# Substitutions in a minibinder against an Agromyces PKD domain-containing protein

Target, a PKD domain-containing protein from Agromyces: MTLRDIASFRPAIPADVMEPDGWAVVGLPANFVSGATAQTLAGSLLGRPAEVRFTPVGYAWASSDGGSVASGSPGATWAQLGAREFSATDTSLVFDERGTFQVQPTVTFTAEYRFNGSVWRTIDGTLDVPAPVRSVLVGEFDTVLVAGDCNERPTGPGC

Starting minibinder: MKEIKKTFEELESDGDSVDYFGKKIKLTPENNKREYIFDYPEFMVKYTIEKIDGKYYKTKIVYEK

Here is the predicted structure of the unmutated complex.
Amino acid sequence: MTLRDIASFRPAIPADVMEPDGWAVVGLPANFVSGATAQTLAGSLLGRPAEVRFTPVGYAWASSDGGSVASGSPGATWAQLGAREFSATDTSLVFDERGTFQVQPTVTFTAEYRFNGSVWRTIDGTLDVPAPVRSVLVGEFDTVLVAGDCNERPTGPGC
Amino acid sequence: MKEIKKTFEELESDGDSVDYFGKKIKLTPENNKREYIFDYPEFMVKYTIEKIDGKYYKTKIVYEK
């Protein structure tokens, strides 16, 4: 049994969670969290009823600006990690320029098969499956000093 | 614009400055507040970093346009 033999089976992947949601700040991390799960799909192999089980084992994100990250973990939200907003994570990206970029997530699966509810058998190799592409708006903060000046409006931000 | 979310928290600091947004932020009693604004056509996010009595605080407000 090879990966080609199971080509008609396709695991489903929901859209990522992204933080911030749909936007990022130049030079600050944006955090991506995969929703991929282990899945068992029923179908036909070699003319027989069969099941294929896909298990996620790798996660990658590639941006149209050329940045990328890969991890063995699906990631977690900043809150789940106990991290501040804009913290770097194992699944974060940093954008170096303003613009709108496309981020393509990819999940790497291993596969197992069985006939008639027998024991699971491993299929050699891995399968890369794209998740939904996300459009990311990347901008910069406008920084404003607000009342209570450095002697009533010293020049420049930060005095 | 309509405020749809507001959060407030004290930030851990050394009493002189706080690390946030990948930078060291130092405020004084005379200039104790700084705003960081991400302004997008459909929404705006405003962060306010304040120093009050030697402690640092963050307020985050999300607005729908």

All structures and changes in binding described here were predicted by computation, not measured.

## Design 1: G22Y

With G22Y, the binder was predicted to bind the target far less readily. G22, in a binder loop, had only grazed target L28, and with tyrosine there the complex could not be modelled reliably. Glycine allows backbone angles that other residues resist, so the loop may have needed that freedom or lacked room for a ring.

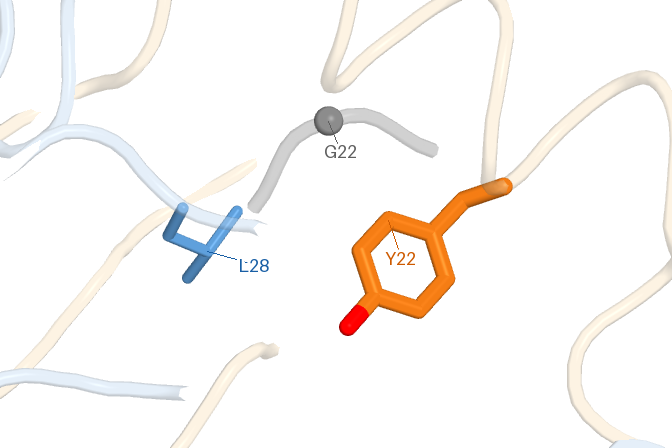
G22Y near target L28, laid onto the parent's pose, with the old residue in gray, the new one in orange and the target in blue. Only one of the repeated predictions is pictured each time, with dashes for its possible hydrogen bonds; some don't hold up in repeat predictions, and the text doesn't count them.

## Design 2: E12N and V45L

When E12N and V45L were tried together, modelled binding dropped sharply. In the parent sequence, loop residue E12 had made a backbone hydrogen bond to target R84, while V45, in strand 5, had rested against target W23. No dependable pose emerged. Leucine may have fitted the strand less well than the beta-branched valine, but the two substitutions could not be separated.

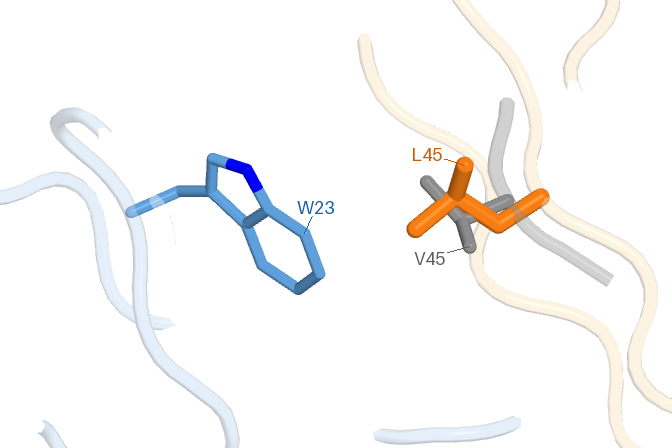
V45L beside target W23.

## Design 3: E12D

After E12D, the predicted interface was about as stable as before. The shorter aspartate kept the negative charge but made no consistent contact with the target. The backbone hydrogen bond to target R84 therefore seemed dispensable here, and the parent sequence was retained.

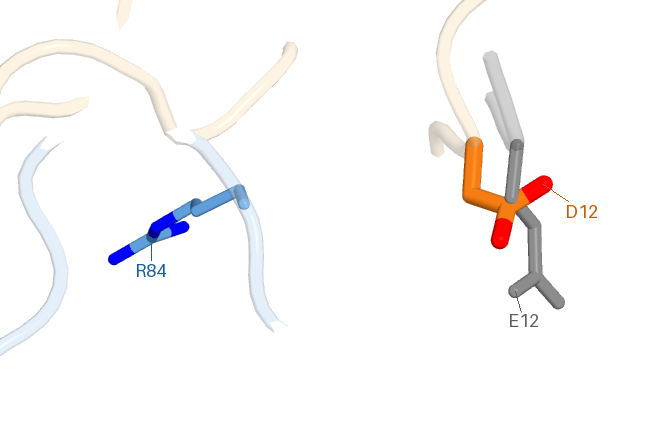
E12D beside target R84.

## Design 4: E12R and N31Q

Giving the binder E12R and N31Q brought no clear change in predicted binding. R12 kept the backbone hydrogen bond to target R84. In another binder loop, N31 had lain against target D149 and C150, whereas the longer Q31 only brushed target L145, V146 and A147. That loop apparently tolerated more than one arrangement. Neither substitution was kept.

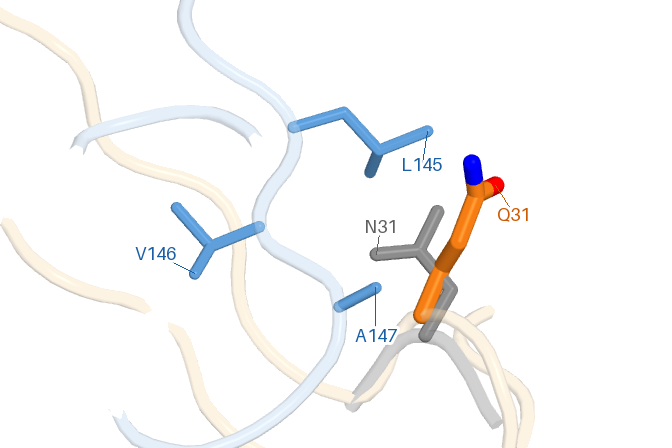
N31Q near target L145, V146 and A147, with the old binder laid onto the new pose.

## Design 5: D19E

Carrying D19E, the binder was expected to bind much as before. This strand 2 position made a backbone hydrogen bond to target R84 with either residue. Such a bond need not depend on side-chain length, which may explain why an extra methylene offered nothing. D19 stayed.

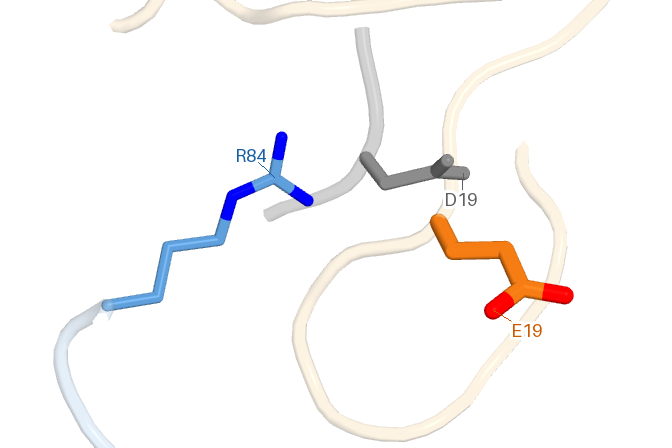
D19E beside target R84.

## Design 6: L11M

L11M was tried next, and binding dropped in the model. L11, in a binder loop, had lightly touched target R84. Methionine made no lasting target contact, and neighbouring E12 lost its backbone hydrogen bond to R84. Since E12D had shed that bond without penalty, its loss was an incomplete explanation. Leucine's branched shape may have helped to organize the loop.

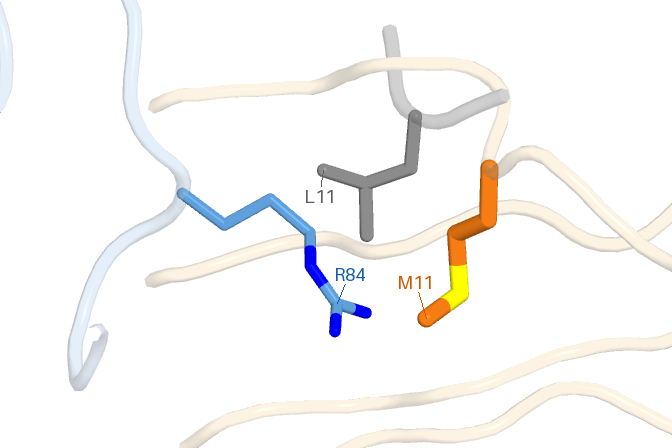
L11M near target R84.

## Design 7: E12R

With E12R alone, the modelled interface was about as stable as that of the parent sequence, which was retained. The backbone hydrogen bond to target R84 survived the charge reversal, suggesting that this side chain mattered little. That cast more suspicion on V45L in design 2, although E12N was never tested alone.

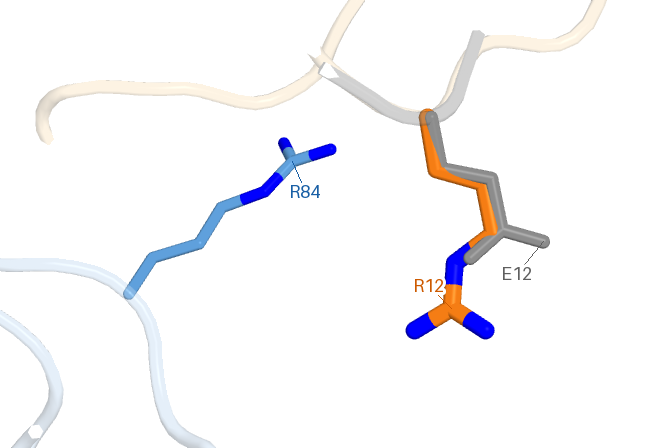
E12R beside target R84.

## Design 8: Y20E and K58N

Taking on Y20E and K58N led to a large predicted loss of binding. Y20, in strand 2, had leaned against target R84, and K58, in strand 6, had formed a salt bridge with target E85. The new design could not be placed on the target with confidence. Losing the ring, losing the positive charge or adding an acid near E85 could each have contributed.

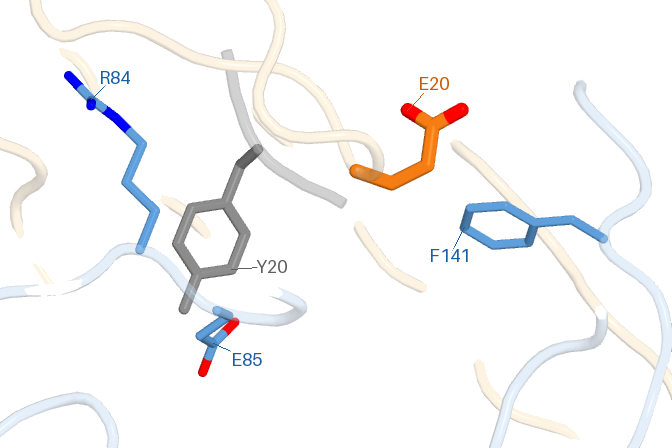
Y20E near target R84, E85 and F141.

## Design 9: K60H

With K60H, the binder was predicted to engage the target about as readily as before. K60, also in strand 6, had lain along target E85 and formed a salt bridge with it. Histidine, shorter and mostly uncharged, scarcely reached E85. Binder K58 may have supplied enough positive charge on its own. The substitution was not kept.

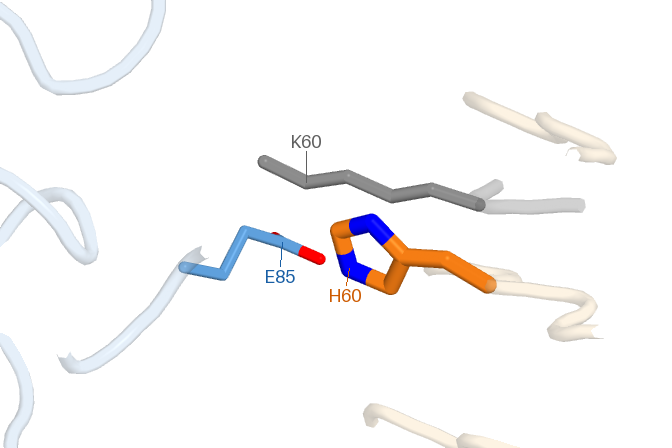
K60H beside target E85.

## Design 10: Y20F and E30M

When Y20F and E30M were combined, computed binding fell steeply. Without the tyrosine hydroxyl, position 20 no longer held its contact with target R84. In a binder loop, E30 had skimmed target G148, and M30 added only faint contacts with target C150 and N151.

Elsewhere, binder Y40 gained a hydrogen bond to the backbone of target V138 and contact with target G139, while binder F43 met target L137. These gains evidently did not compensate. Both designs that replaced Y20 had fared badly, but each carried a second substitution, so its importance remained an inference.

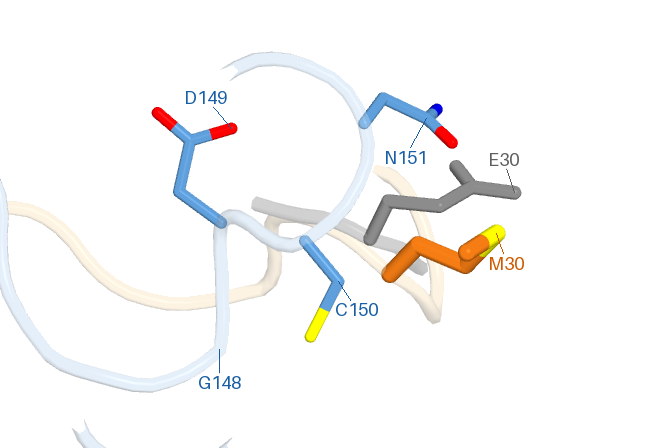
E30M near target G148, D149, C150 and N151.

## Design 11: F38N

After F38N, the predicted interface was far less stable. F38, in strand 4, had nestled among target W23, V25, L137, G139 and F141. Asparagine stayed against only F141 and hydrogen-bonded to its backbone. Binder Y40 gained a hydrogen bond to the backbone of target A24 and contact with G139, and binder F43 reached L137. A small polar side chain probably left this hydrophobic patch poorly filled, and the new contacts did not replace the buried ring.

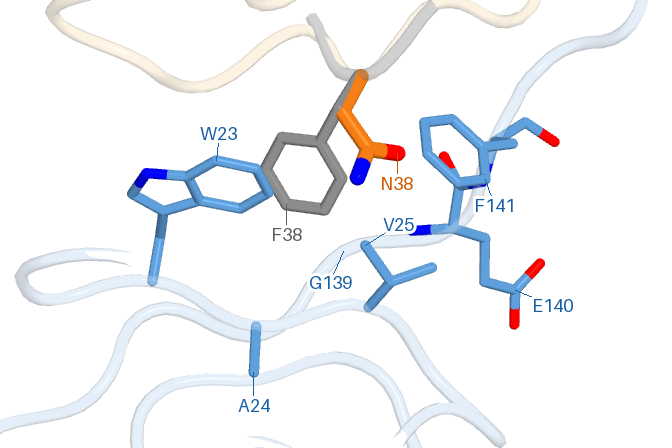
F38N among target W23, V25, G139 and F141, with the old binder laid onto the new pose.

## Design 12: R34L and E35I

Giving the binder R34L and E35I improved predicted binding. Both positions lay in strand 4, which paired with a target strand. R34 had touched target T143 and L145, whereas L34 rested on L145 alone. I35 preserved the main-chain hydrogen bonding with target V144 and the contact with target V146 that E35 had made.

The pairing also grew longer. Binder N32 and E30 gained backbone-to-backbone hydrogen bonds with target V146 and G148, respectively, and binder N31 settled against L145. Nonpolar side chains plausibly suited L145 and V146 better than charged ones, and isoleucine favors strand geometry, but neither substitution could be credited alone. This design became the parent sequence.

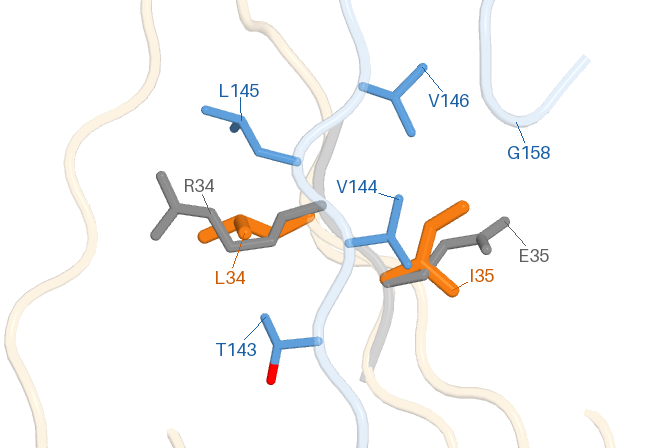
R34L and E35I along target T143, V144, L145 and V146, with the old binder laid onto the new pose.

## Design 13: I37Q

With I37Q added to the new parent sequence, the binder was expected to bind about as readily. Position 37, in strand 4, kept its main-chain hydrogen bonding with target D142, which either side chain could allow. Binder N32 lost its backbone bond with target V146 at no evident cost. I37 stayed.

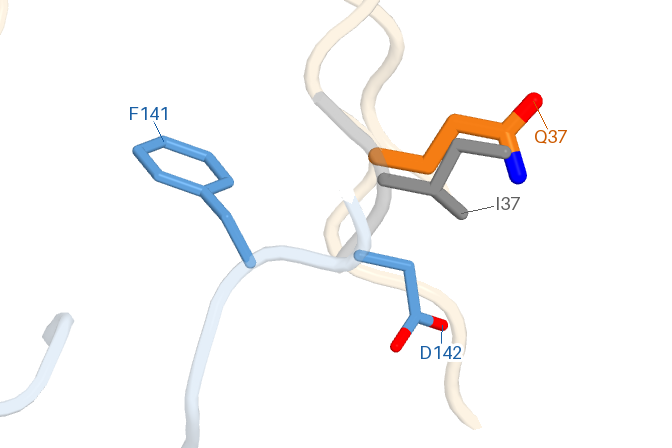
I37Q near target F141 and D142.

## Design 14: V45I and Y47K

Trying V45I with Y47K caused a severe drop in modelled binding. In strand 5, V45 had touched target W23, while Y47 had hydrogen-bonded to target E85 and fitted against E85, F86 and F141. No reliable pose was found. Lysine could in principle pair with E85, but it offered no ring for the phenylalanines. Position 45 might also have been crowded, as both designs that enlarged it lost their pose. Neither explanation was tested separately.

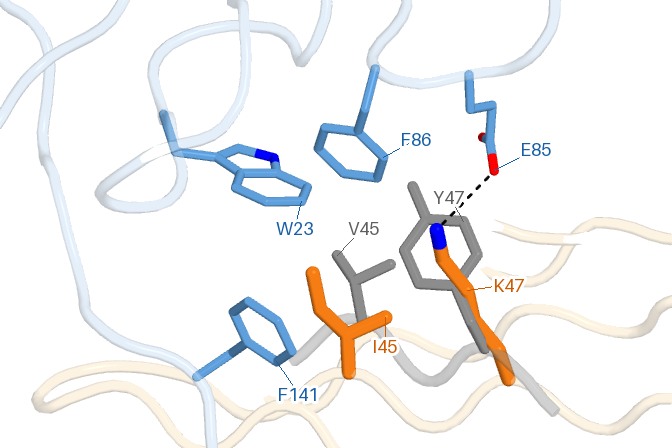
V45I and Y47K near target W23, E85, F86 and F141.

## Design 15: E30Q

The interface after E30Q was predicted to be about as stable as before. This loop position held target G148 through the main chain, and the bond persisted without the negative charge. Binder L34 gained contact with target T143, while binder Y20 lost a hydrogen bond to target E85 that it had made in the parent sequence. E30 was retained.

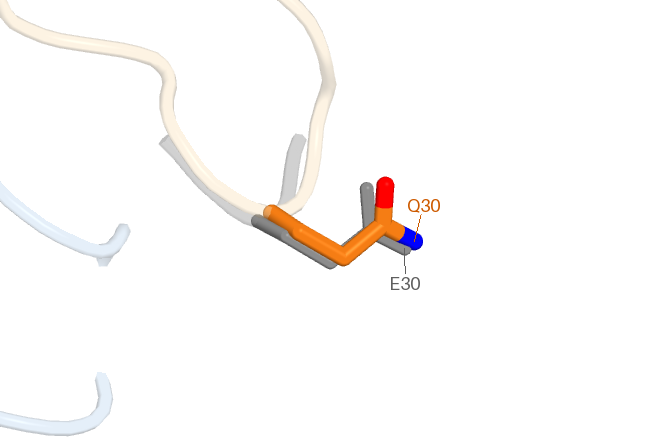
E30Q, with no target residue close enough to be drawn.

## Design 16: Y36F

Taking on Y36F left predicted binding essentially unchanged. In strand 4, phenylalanine covered target F141 and T143 as tyrosine had, suggesting that the ring made the contact and the hydroxyl added little. Again, binder L34 reached T143 and binder Y20 lost its hydrogen bond to target E85. The parent sequence was kept.

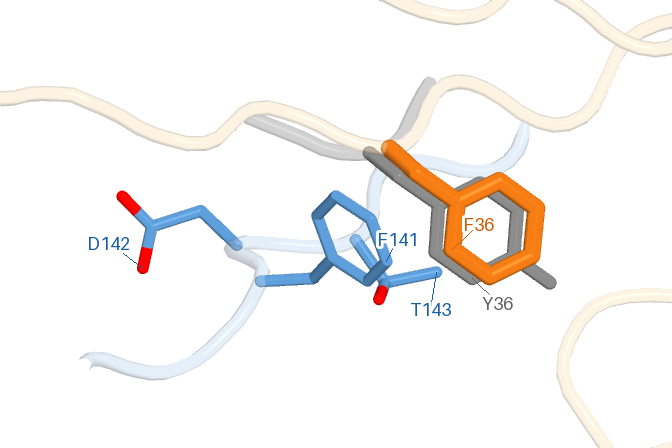
Y36F beside target F141, D142 and T143.

## Design 17: Y40K

With Y40K, the binder was predicted to bind the target more readily. Y40, in strand 4, had lain against target L137 and G139, and lysine kept only the L137 contact. The contacts did not explain the gain. Possibly lysine's flexible hydrocarbon stem fitted against the leucine more easily while its charge stayed in solvent. Y40K was carried into the parent sequence.

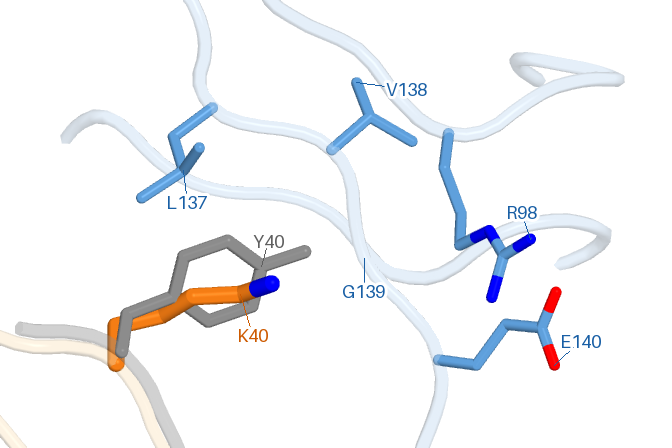
Y40K near target R98, L137, G139 and E140.

## Design 18: L11W

When L11W was tried, binding dropped in the model. Tryptophan pressed against target R84, which leucine had only brushed, and binder E12 gained a salt bridge with R84. However, binder Y20 lost its contact with that arginine. Since methionine had also been unfavorable here, leucine's particular shape may have best supported this loop. L11 stayed.

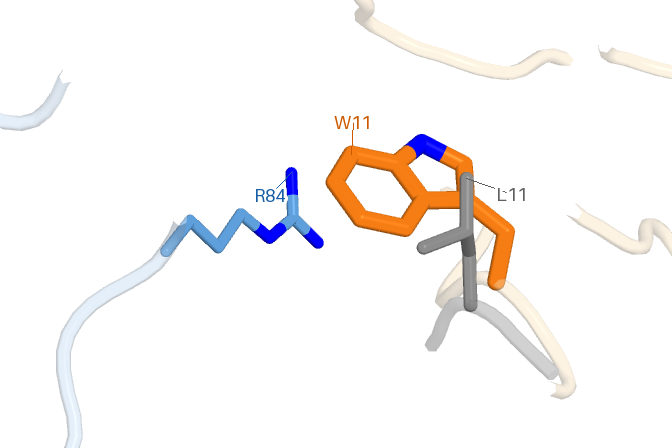
L11W beside target R84.

## The final design and what the target favors

Design 17 was the best overall. It carried R34L, E35I and Y40K, had a confidently modelled interface, and was predicted to bind better than the starting minibinder.

Final sequence: MKEIKKTFEELESDGDSVDYFGKKIKLTPENNKLIYIFDKPEFMVKYTIEKIDGKYYKTKIVYEK

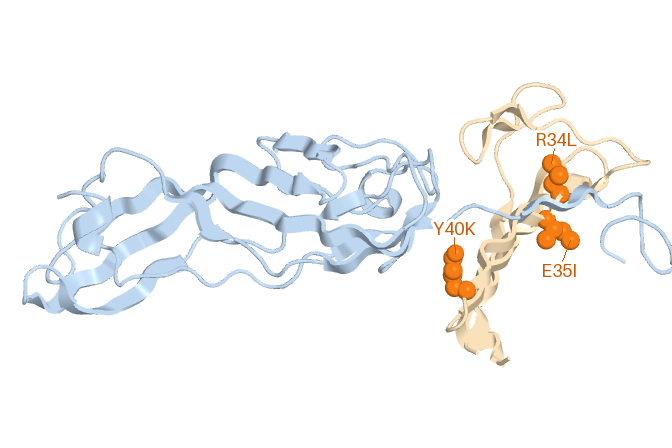
The whole final complex, with the target in pale blue, the binder in pale orange and the side chains that differed from the start as orange spheres.

The predictions favored a binder whose strand 4 and preceding loop paired with the backbone of target D142, V144, V146 and G148. Nonpolar residues at binder positions 34 and 35, taken together, suited target L145 and V146. Either tyrosine or phenylalanine served at binder position 36, and lysine was preferred to tyrosine at position 40.

The target's hydrophobic surface favored aromatic partners: binder F38 against W23, V25 and F141, binder F43 against W23 and L137, and binder F21 and Y47 against F86 and F141. Only F38 was tested alone. Target R84 and E85 were met by binder Y20, Y47, K58 and K60, of which K60 appeared replaceable. Binder positions 12, 19, 30 and 37, which bound through backbone hydrogen bonds, tolerated the single substitutions tried.

The predictions argued against a small polar residue at binder position 38, a bulky ring in place of G22, and methionine or tryptophan in place of L11. Less certainly, because the evidence came from paired substitutions, they favored keeping binder Y20, V45, Y47 and K58 intact.